The target is the putative Se/S carrier protein-like domain-containing protein from Clostridia: MKQYYVLFNNHENGMRLKKELNNAKIKAVIAPTPRKLSKCCGISLMIEEEDIESIRKIAEEKKIEILEIDWIEKDFNASRDRYC

The starting binder is a nanobody, numbered sequentially along its chain: QVQLVETGGGLVQPGGSLRLSCTASGFTISTGYMNWVRQAPGKGLEWLSGIFMRIGSKYYADSVKGRFTISRDNAKNTLYLQMNSLQPDDTAVYFCAKYEYYYDSSSYYPSFREYWGQGTQVTVSS

Predicted complex (target, then binder):
């Protein structure tokens, strides 16, 4: 299963979008950007695939720059298998 | 009972300084993402500064960079915001917030929770 992330060029844009998504009742979870998806910035928003188009629309309407929306494969047993 | 409590607000003259504290109870602050947000009279919430607690990376809004410093003391379970060179435009209620996520063995996806303090008033006035 895929976990989608909104990626940003700077941290402040990530926080602005998080605020707008909260206002629209769209689930978005603040997370450090996975190394597989980015070389910089440090913040991302974990989102649901169903919400991608709504999130792009809101970012456009509020003039919030996003770098891209990308994904990585979920590891359902990451804590157990990587026990780490 | 999980709780965040902000303290350290008050009245200060322009150019002055204040240090806000946000003390957590019911959980430790050593994980997740914590941040400071303010709301000026008649305005929406403005994000100011955040920190990823495990890795220690700190971030600031352009409007406060160079004047505000976020820090923490894990032993006291407390997040801080040092605010210098305060101006009347900094007048607001200041909130501490925490994003925590955890794995529930009965779920495919991590759960998350957002915690907010009740806020502390900062007034910058002559």
């Amino acid at each position: 299963m895929k976990q989608y992330y909104v990626l940003f060029n700077n941290h402040e844009n990530g926080m602005r979008l998080k605020k707008e998504l909260n206002n629209a009742k769209i689930k978005a979870v603040i997370a450090p950007t996975p190394r597989k998806l980015s070389k910089c910035c440090g913040i991302s928003l974990m989102i649901e695939e169903e919400d991608i188009e709504s999130i792009r629309k809101i970012a456009e309407e509020k003039k919030i720059e996003i770098l891209e929306i990308d994904w990585i494969e979920k590891d359902f047993n990451a804590s157990r298998d990587r026990y780490c | 009972q999980v709780q965040l409590v902000e303290t350290g607000g008050g009245l200060v003259q322009p150019g002055g300084s204040l240090r806000l504290s946000c003390t957590a109870s019911g959980f430790t602050i050593s994980t997740g993402y914590m941040n400071w947000v303010r709301q000026a009279p008649g305005k929406g919430l403005e994000w100011l500064s955040g920190i990823f607690m495990r890795i220690g990376s700190k971030y600031y809004a352009d409007s406060v960079k160079g004047r505000f410093t976020i820090s923490r003391d894990n032993a006291k379970n407390t997040l801080y915001l040092q605010m210098n060179s305060l101006q009347p435009d900094d007048t607001a209620v200041y909130f501490c917030a925490k994003y925590e996520y955890y794995y529930d063995s009965s779920s495919y996806y991590p759960s998350f929770r957002e915690y907010w303090g009740q806020g502390t008033q900062v007034t910058v006035s002559s």

Every structure and every change in binding described here is a computational prediction, and none has been confirmed by measurement.

## Phe52Val/Tyr109Phe

In the binder, Phe52 of CDR2 lies against target His11, Ile30, Ala31, Pro32 and Ile43, while Tyr109 of CDR3 meets target Lys74. Suppose we are deciding whether to order Phe52Val/Tyr109Phe: should it bind better or worse than the parent sequence, our best design so far?

Neither; predicted binding is about the same, so the parent stays. Val52 only grazes target Ile43, and Phe109 still meets Lys74. The binder shifts, bringing its Tyr33 against target Ile43 and its Tyr101 against Ala31, with a hydrogen bond to the Ile30 backbone. These gains may offset the lost ring.

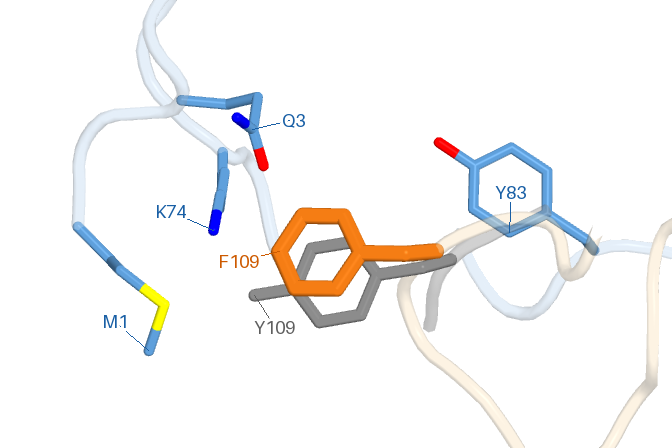
Tyr109Phe near target Lys74 and Tyr83, with the old binder overlaid on the new pose, the old side chain gray, the new one orange and target residues blue. Dashes in these pictures mark polar contacts in a single prediction; some don't hold up in repeat predictions, and the text doesn't count them.

## Tyr33Ile/Tyr59His

The binder's Tyr33, in CDR1, hydrogen-bonds to target His11 and touches Met15 and Ile30. Its Tyr59, in CDR2, also leans on His11. Is Tyr33Ile/Tyr59His predicted to be the better binder?

No, it is predicted comparable and is not kept. Ile33 loses the hydrogen bond, while His59 stays against His11. New contacts, including binder Tyr99 with target Met15, may compensate.

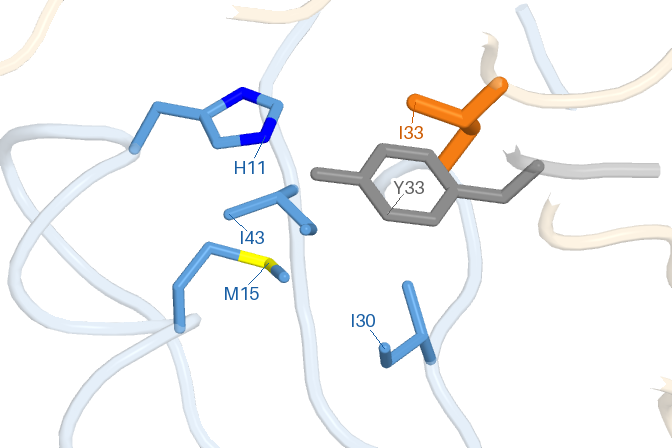
Tyr33Ile beside target His11, Met15, Ile30 and Ile43.

## Tyr99Gly

Tyr99, in the binder's CDR3, rests on Ile30 in a target strand. Should we consider Tyr99Gly a downgrade?

Yes, a predicted downgrade, and the candidate cannot be placed reliably on the target. Glycine removes the side chain and loosens the backbone, and either could hurt.

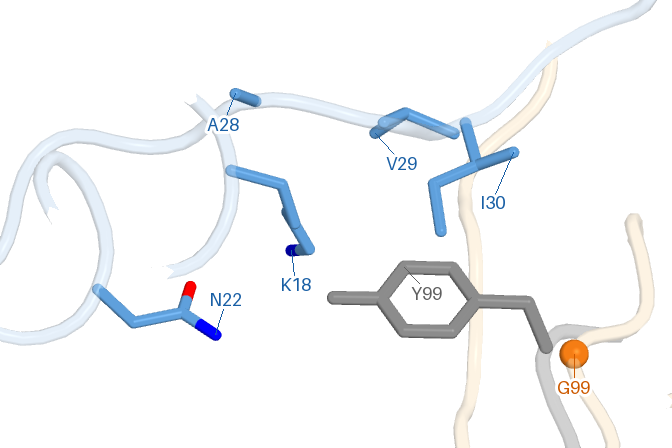
Tyr99Gly with target Lys18, Val29 and Ile30.

## Tyr99Leu

Tyr99Leu replaces that same ring on target Ile30 with a branched hydrocarbon. If we order it, should we expect better or worse binding?

Worse; predicted binding drops, and the pose is uncertain. Since both leucine and glycine fall short, the site probably needs tyrosine's reach, flat ring or hydroxyl.

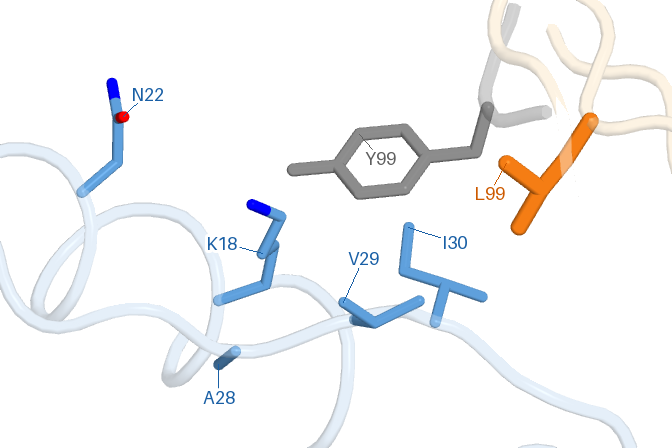
Tyr99Leu with target Lys18, Asn22 and Ile30.

## Phe52Tyr/Tyr59Gln/Phe112Val

Binder Phe52 covers the patch around target Pro32, binder Tyr59 touches target His11, and Phe112 in CDR3 touches target Val29. Is Phe52Tyr/Tyr59Gln/Phe112Val predicted to bind better?

No, it is predicted worse, with no dependable pose. A hydroxyl on a largely nonpolar patch could be costly, as could losing two rings, but we cannot separate these effects.

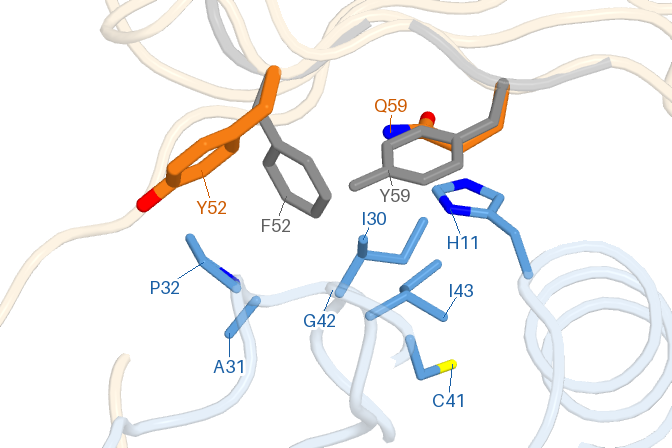
Phe52Tyr and Tyr59Gln overlaid on the earlier pose, near target His11, Pro32 and Ile43.

## Tyr33Trp

Return to binder Tyr33, which sits among target His11, Met15 and Ile30. Would Tyr33Trp count as a step down?

Yes, the prediction is a step down, and it leaves the binder's placement unclear. The smaller isoleucine was tolerated alongside Tyr59His without the hydrogen bond, so tryptophan's bulk seems the likelier problem.

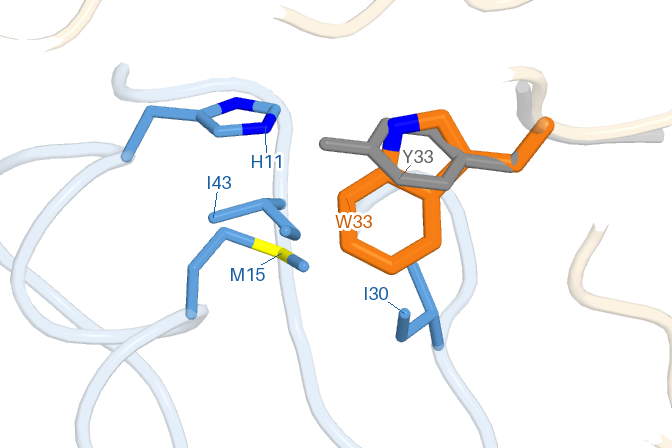
Tyr33Trp overlaid on the earlier pose, among target His11, Met15 and Ile30.

## Tyr33Trp/Phe112Lys

Tyr33Trp/Phe112Lys repeats that mutation beside target His11 and also replaces the ring on target Val29 with a charged side chain. Would ordering it get us a better or a worse binder?

A worse one, by prediction, again without a trustworthy structure. Tyr33Trp already hurts alone, so we learn only that lysine does not rescue it.

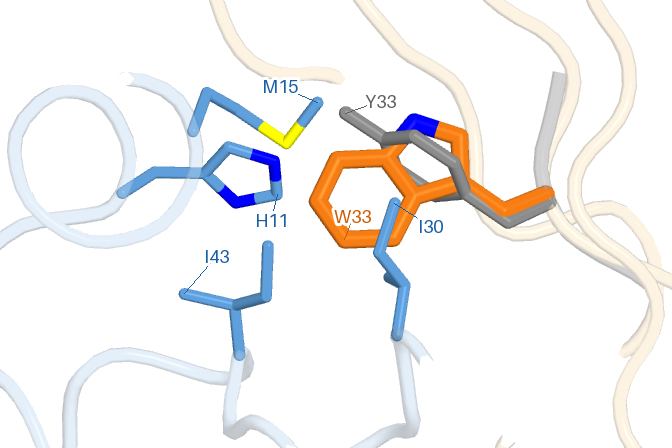
This candidate's Tyr33Trp on the earlier pose, near target His11, Met15 and Ile43.

## Ile55Glu/Ser107Gly

Neither Ile55 in the binder's CDR2 nor Ser107 in its CDR3 makes lasting contact with the target. Is Ile55Glu/Ser107Gly predicted to be the better binder?

Yes, it is predicted better and becomes the parent sequence. The Gly107 backbone hydrogen-bonds to target Lys74, Glu55 brushes target Pro32, and binder Tyr101 settles onto target Ile30 and Ala31. Glycine may let the loop turn more easily, and glutamate may suit an exposed position, but neither is tested alone.

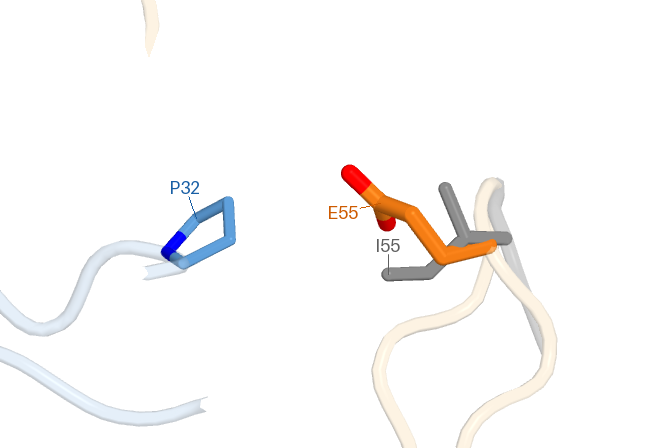
Ile55Glu beside target Pro32.

## Tyr101Leu/Ser106Thr/Phe112Trp

In the binder's CDR3, Tyr101 now covers target Ile30 through Pro32, Ser106 skims target Phe76, and Phe112 meets target Lys18 and Val29. Should Tyr101Leu/Ser106Thr/Phe112Trp be considered a downgrade?

No, it is a predicted upgrade, and all three mutations carry forward. Leu101 keeps target Ala31, Thr106 makes only faint contact, and Trp112 spans target Lys27 through Val29. Binder Ser105 also gains a backbone hydrogen bond with target Ala78. The benefit may come from how the whole loop sits.

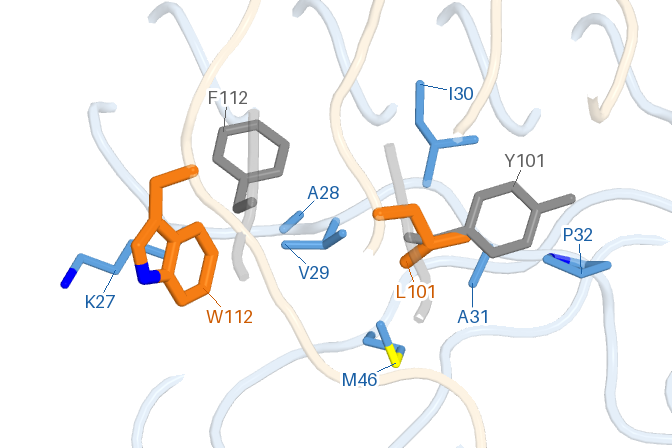
Tyr101Leu and Phe112Trp along target Lys27 through Pro32.

## Leu101Asn

Binder Leu101 rests on target Ala31, and Leu101Asn puts an amide of similar size there. If we order this candidate, should binding rise or fall?

It is predicted to fall steeply, and no reliable pose emerges. Tyrosine and leucine both offer nonpolar surface here, whereas asparagine would probably shed water without finding hydrogen-bond partners.

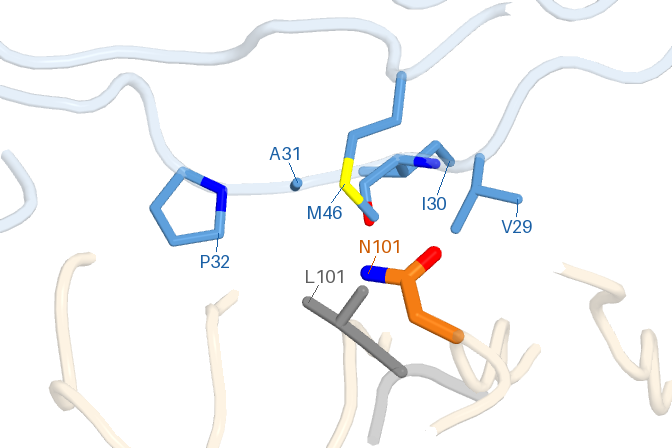
Leu101Asn overlaid on the earlier pose, near target Ala31, Pro32 and Met46.

## Tyr109Asp

Binder Tyr109 now makes only glancing contact with target Met46. Is Tyr109Asp predicted to improve on the parent sequence?

No, it is predicted far worse. Asp109 holds no stable contact, and the binder moves, pulling its Glu55, Tyr99 and Leu101 off target Pro32, Lys18 and Ala31, respectively. Phenylalanine was tolerated here alongside Phe52Val, so the ring may support the loop's shape.

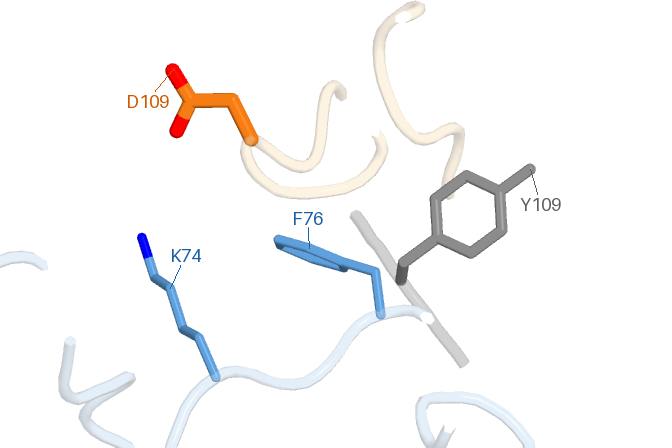
Tyr109Asp near target Lys74 and Phe76, with the old binder overlaid on the new pose.

## Tyr33Phe/Asn35Ser

Binder Tyr33 still hydrogen-bonds to target His11, and its CDR1 neighbor Asn35 just reaches target Met15. Is Tyr33Phe/Asn35Ser a downgrade?

Yes, a large predicted downgrade, with the pose unresolved. Phenylalanine cannot make that hydrogen bond, but neither could the tolerated isoleucine. The bond may matter more in this parent, or Asn35 may have a structural role; the contacts do not settle it.

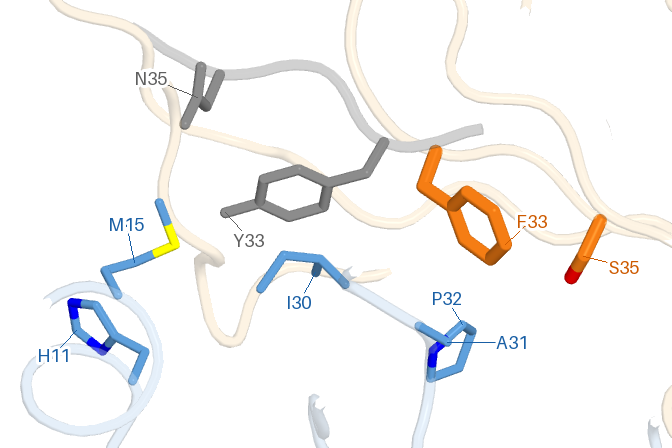
Tyr33Phe/Asn35Ser near target His11, Met15 and Ile30.

## Tyr99Leu/Ser111Thr/Trp112Leu

In the binder, Tyr99 lies on target Lys18 and Ile30, Ser111 grazes target Val29, and Trp112 covers target Lys27 through Val29. Before ordering Tyr99Leu/Ser111Thr/Trp112Leu, would you expect better or worse binding?

Predicted binding is much worse, and no convincing complex forms. Tyr99Leu hurt an earlier parent by itself, making it a likely contributor, though this candidate cannot tell us about the other two.

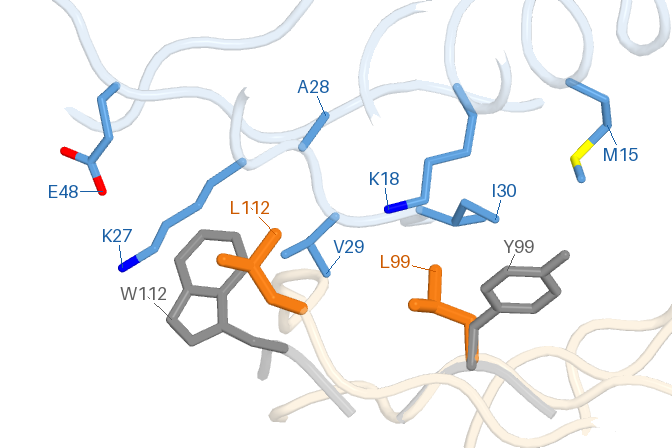
Tyr99Leu and Trp112Leu on the earlier pose, near target Lys18, Lys27 and Ile30.

## Trp112Leu

Now take Trp112Leu alone, shrinking the side chain that covers target Lys27, Ala28 and Val29. Is it predicted to be the better binder?

Yes, it is predicted better, and it becomes the parent sequence. Leu112 retains only Lys27, while binder Ser105 and Tyr108 lose hydrogen bonds to target Ala78 and Tyr83. The contacts do not explain the gain, but notice how the previous combination concealed a favorable mutation.

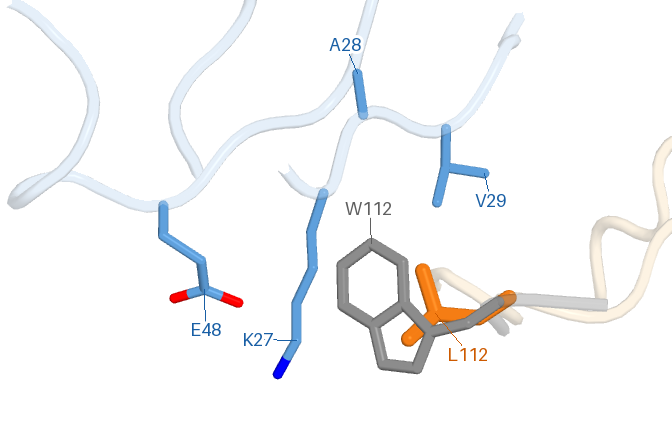
Trp112Leu beside target Lys27, Ala28 and Val29.

## Tyr99Leu/Thr106Tyr

Binder Thr106 now hydrogen-bonds to Arg80 in a target loop, and binder Tyr99 remains on target Lys18 and Ile30. Should we call Tyr99Leu/Thr106Tyr a downgrade?

Yes, a severe one in the prediction, with no dependable placement. Tyrosine at 106 might disrupt the bond to Arg80, but every candidate carrying Tyr99Leu has lost ground, so that mutation may be explanation enough.

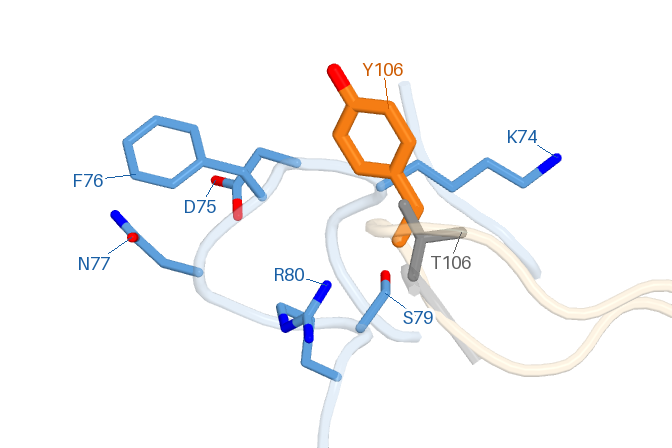
Thr106Tyr near target Lys74, Phe76 and Arg80.

## Gly107Asp

Binder Gly107 lightly touches target Lys74, and Gly107Asp puts a negative charge near that lysine. If we order it, should binding improve or drop?

It is predicted to drop. Asp107 only brushes target Lys74 and Tyr83, forming no salt bridge. Together with the earlier gain that included Ser107Gly, this suggests the loop benefits from glycine's small size or flexibility.

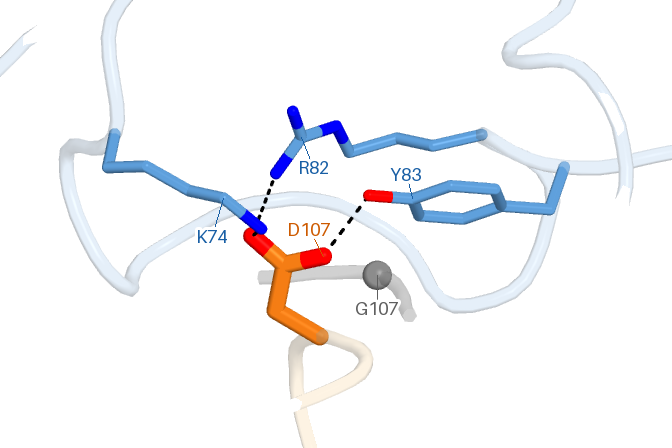
Gly107Asp near target Lys74, Arg82 and Tyr83.

## Tyr59Trp/Asp104Tyr

Binder Tyr59 touches target His11 and Gly42, while Asp104 in CDR3 forms a salt bridge with target Arg80. Is Tyr59Trp/Asp104Tyr predicted to bind better?

No, it is predicted worse. Trp59 adds target Cys41 and Tyr104 reaches target Phe76 and Asp81, but the salt bridge goes. The pose also moves, and binder Tyr108 loses its backbone hydrogen bond to target Lys74. The extra packing probably fails to repay those polar losses.

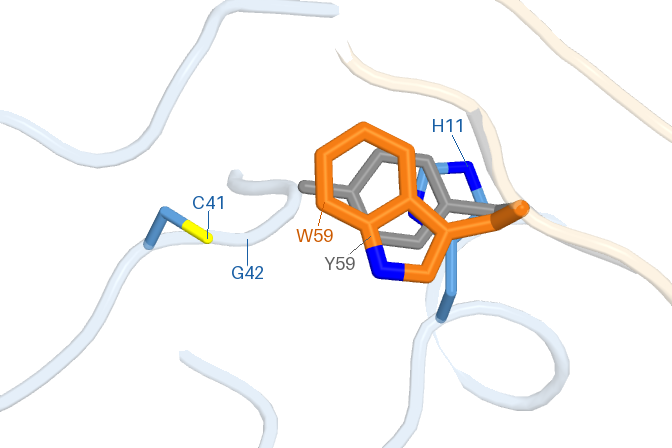
Tyr59Trp beside target His11, Cys41 and Gly42.

## Pro110Ile

Pro110, in the binder's CDR3, nestles among target Val29, Met46 and Tyr83. Would Pro110Ile be a downgrade?

Yes, a large predicted downgrade. Ile110 scarcely reaches Val29, and the binder repositions, losing contacts with target Glu12, Ala31 and Pro32. Proline's compact ring likely both fits this hydrophobic patch and holds the loop's bend.

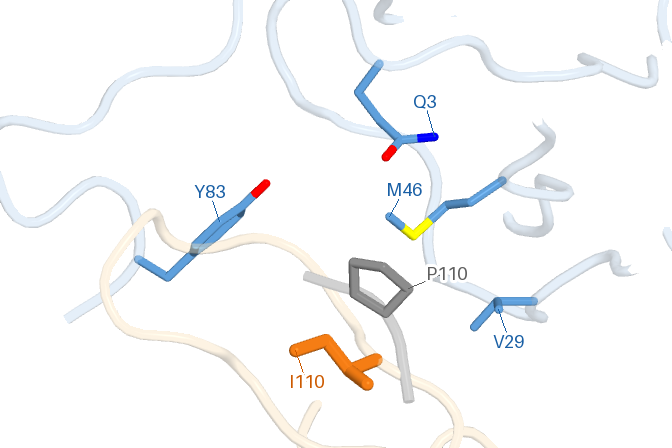
Pro110Ile among target Val29, Met46 and Tyr83.

## What does this target want?

The best design overall carries Ile55Glu/Tyr101Leu/Ser106Thr/Ser107Gly/Phe112Leu. It is predicted to bind far better than the start, with moderate confidence in its modelled interface.

Its sequence is: QVQLVETGGGLVQPGGSLRLSCTASGFTISTGYMNWVRQAPGKGLEWLSGIFMREGSKYYADSVKGRFTISRDNAKNTLYLQMNSLQPDDTAVYFCAKYELYYDSTGYYPSLREYWGQGTQVTVSS

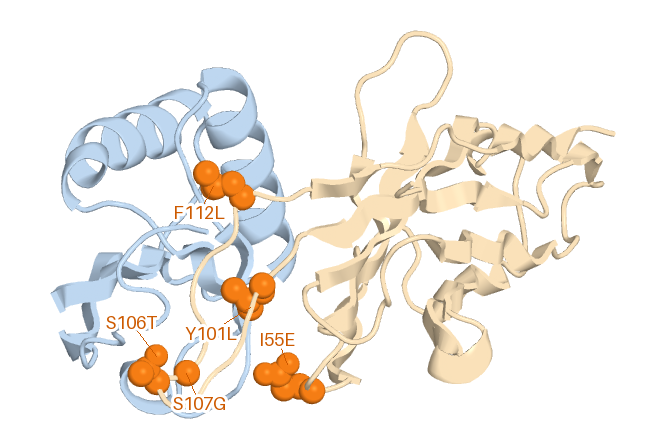
The whole final complex, with the target pale blue, the binder pale orange and the side chains that differ from the start as orange spheres.

The predictions favor an aromatic and nonpolar face against the target's helix and strands. Binder Tyr33, Trp47 and Tyr59 surround target His11, while binder Phe52, Tyr99 and Leu101 cover target Ile30 through Pro32. Single mutations most clearly support tyrosine at 99, nonpolar surface at 101, glycine at 107, a ring at 109 and proline at 110, and they favor leucine over tryptophan at 112.

Around this core, the favored design meets positive charges with polar partners: binder Asp104 and Thr106 engage target Arg80, and binder Glu114, never varied, pairs with target Lys18.

The predictions argue against tryptophan at binder position 33, small side chains at 99, asparagine at 101, aspartate at 107 or 109, and isoleucine at 110. They also suggest protecting the shape of CDR3, where even residues with little target contact can matter greatly.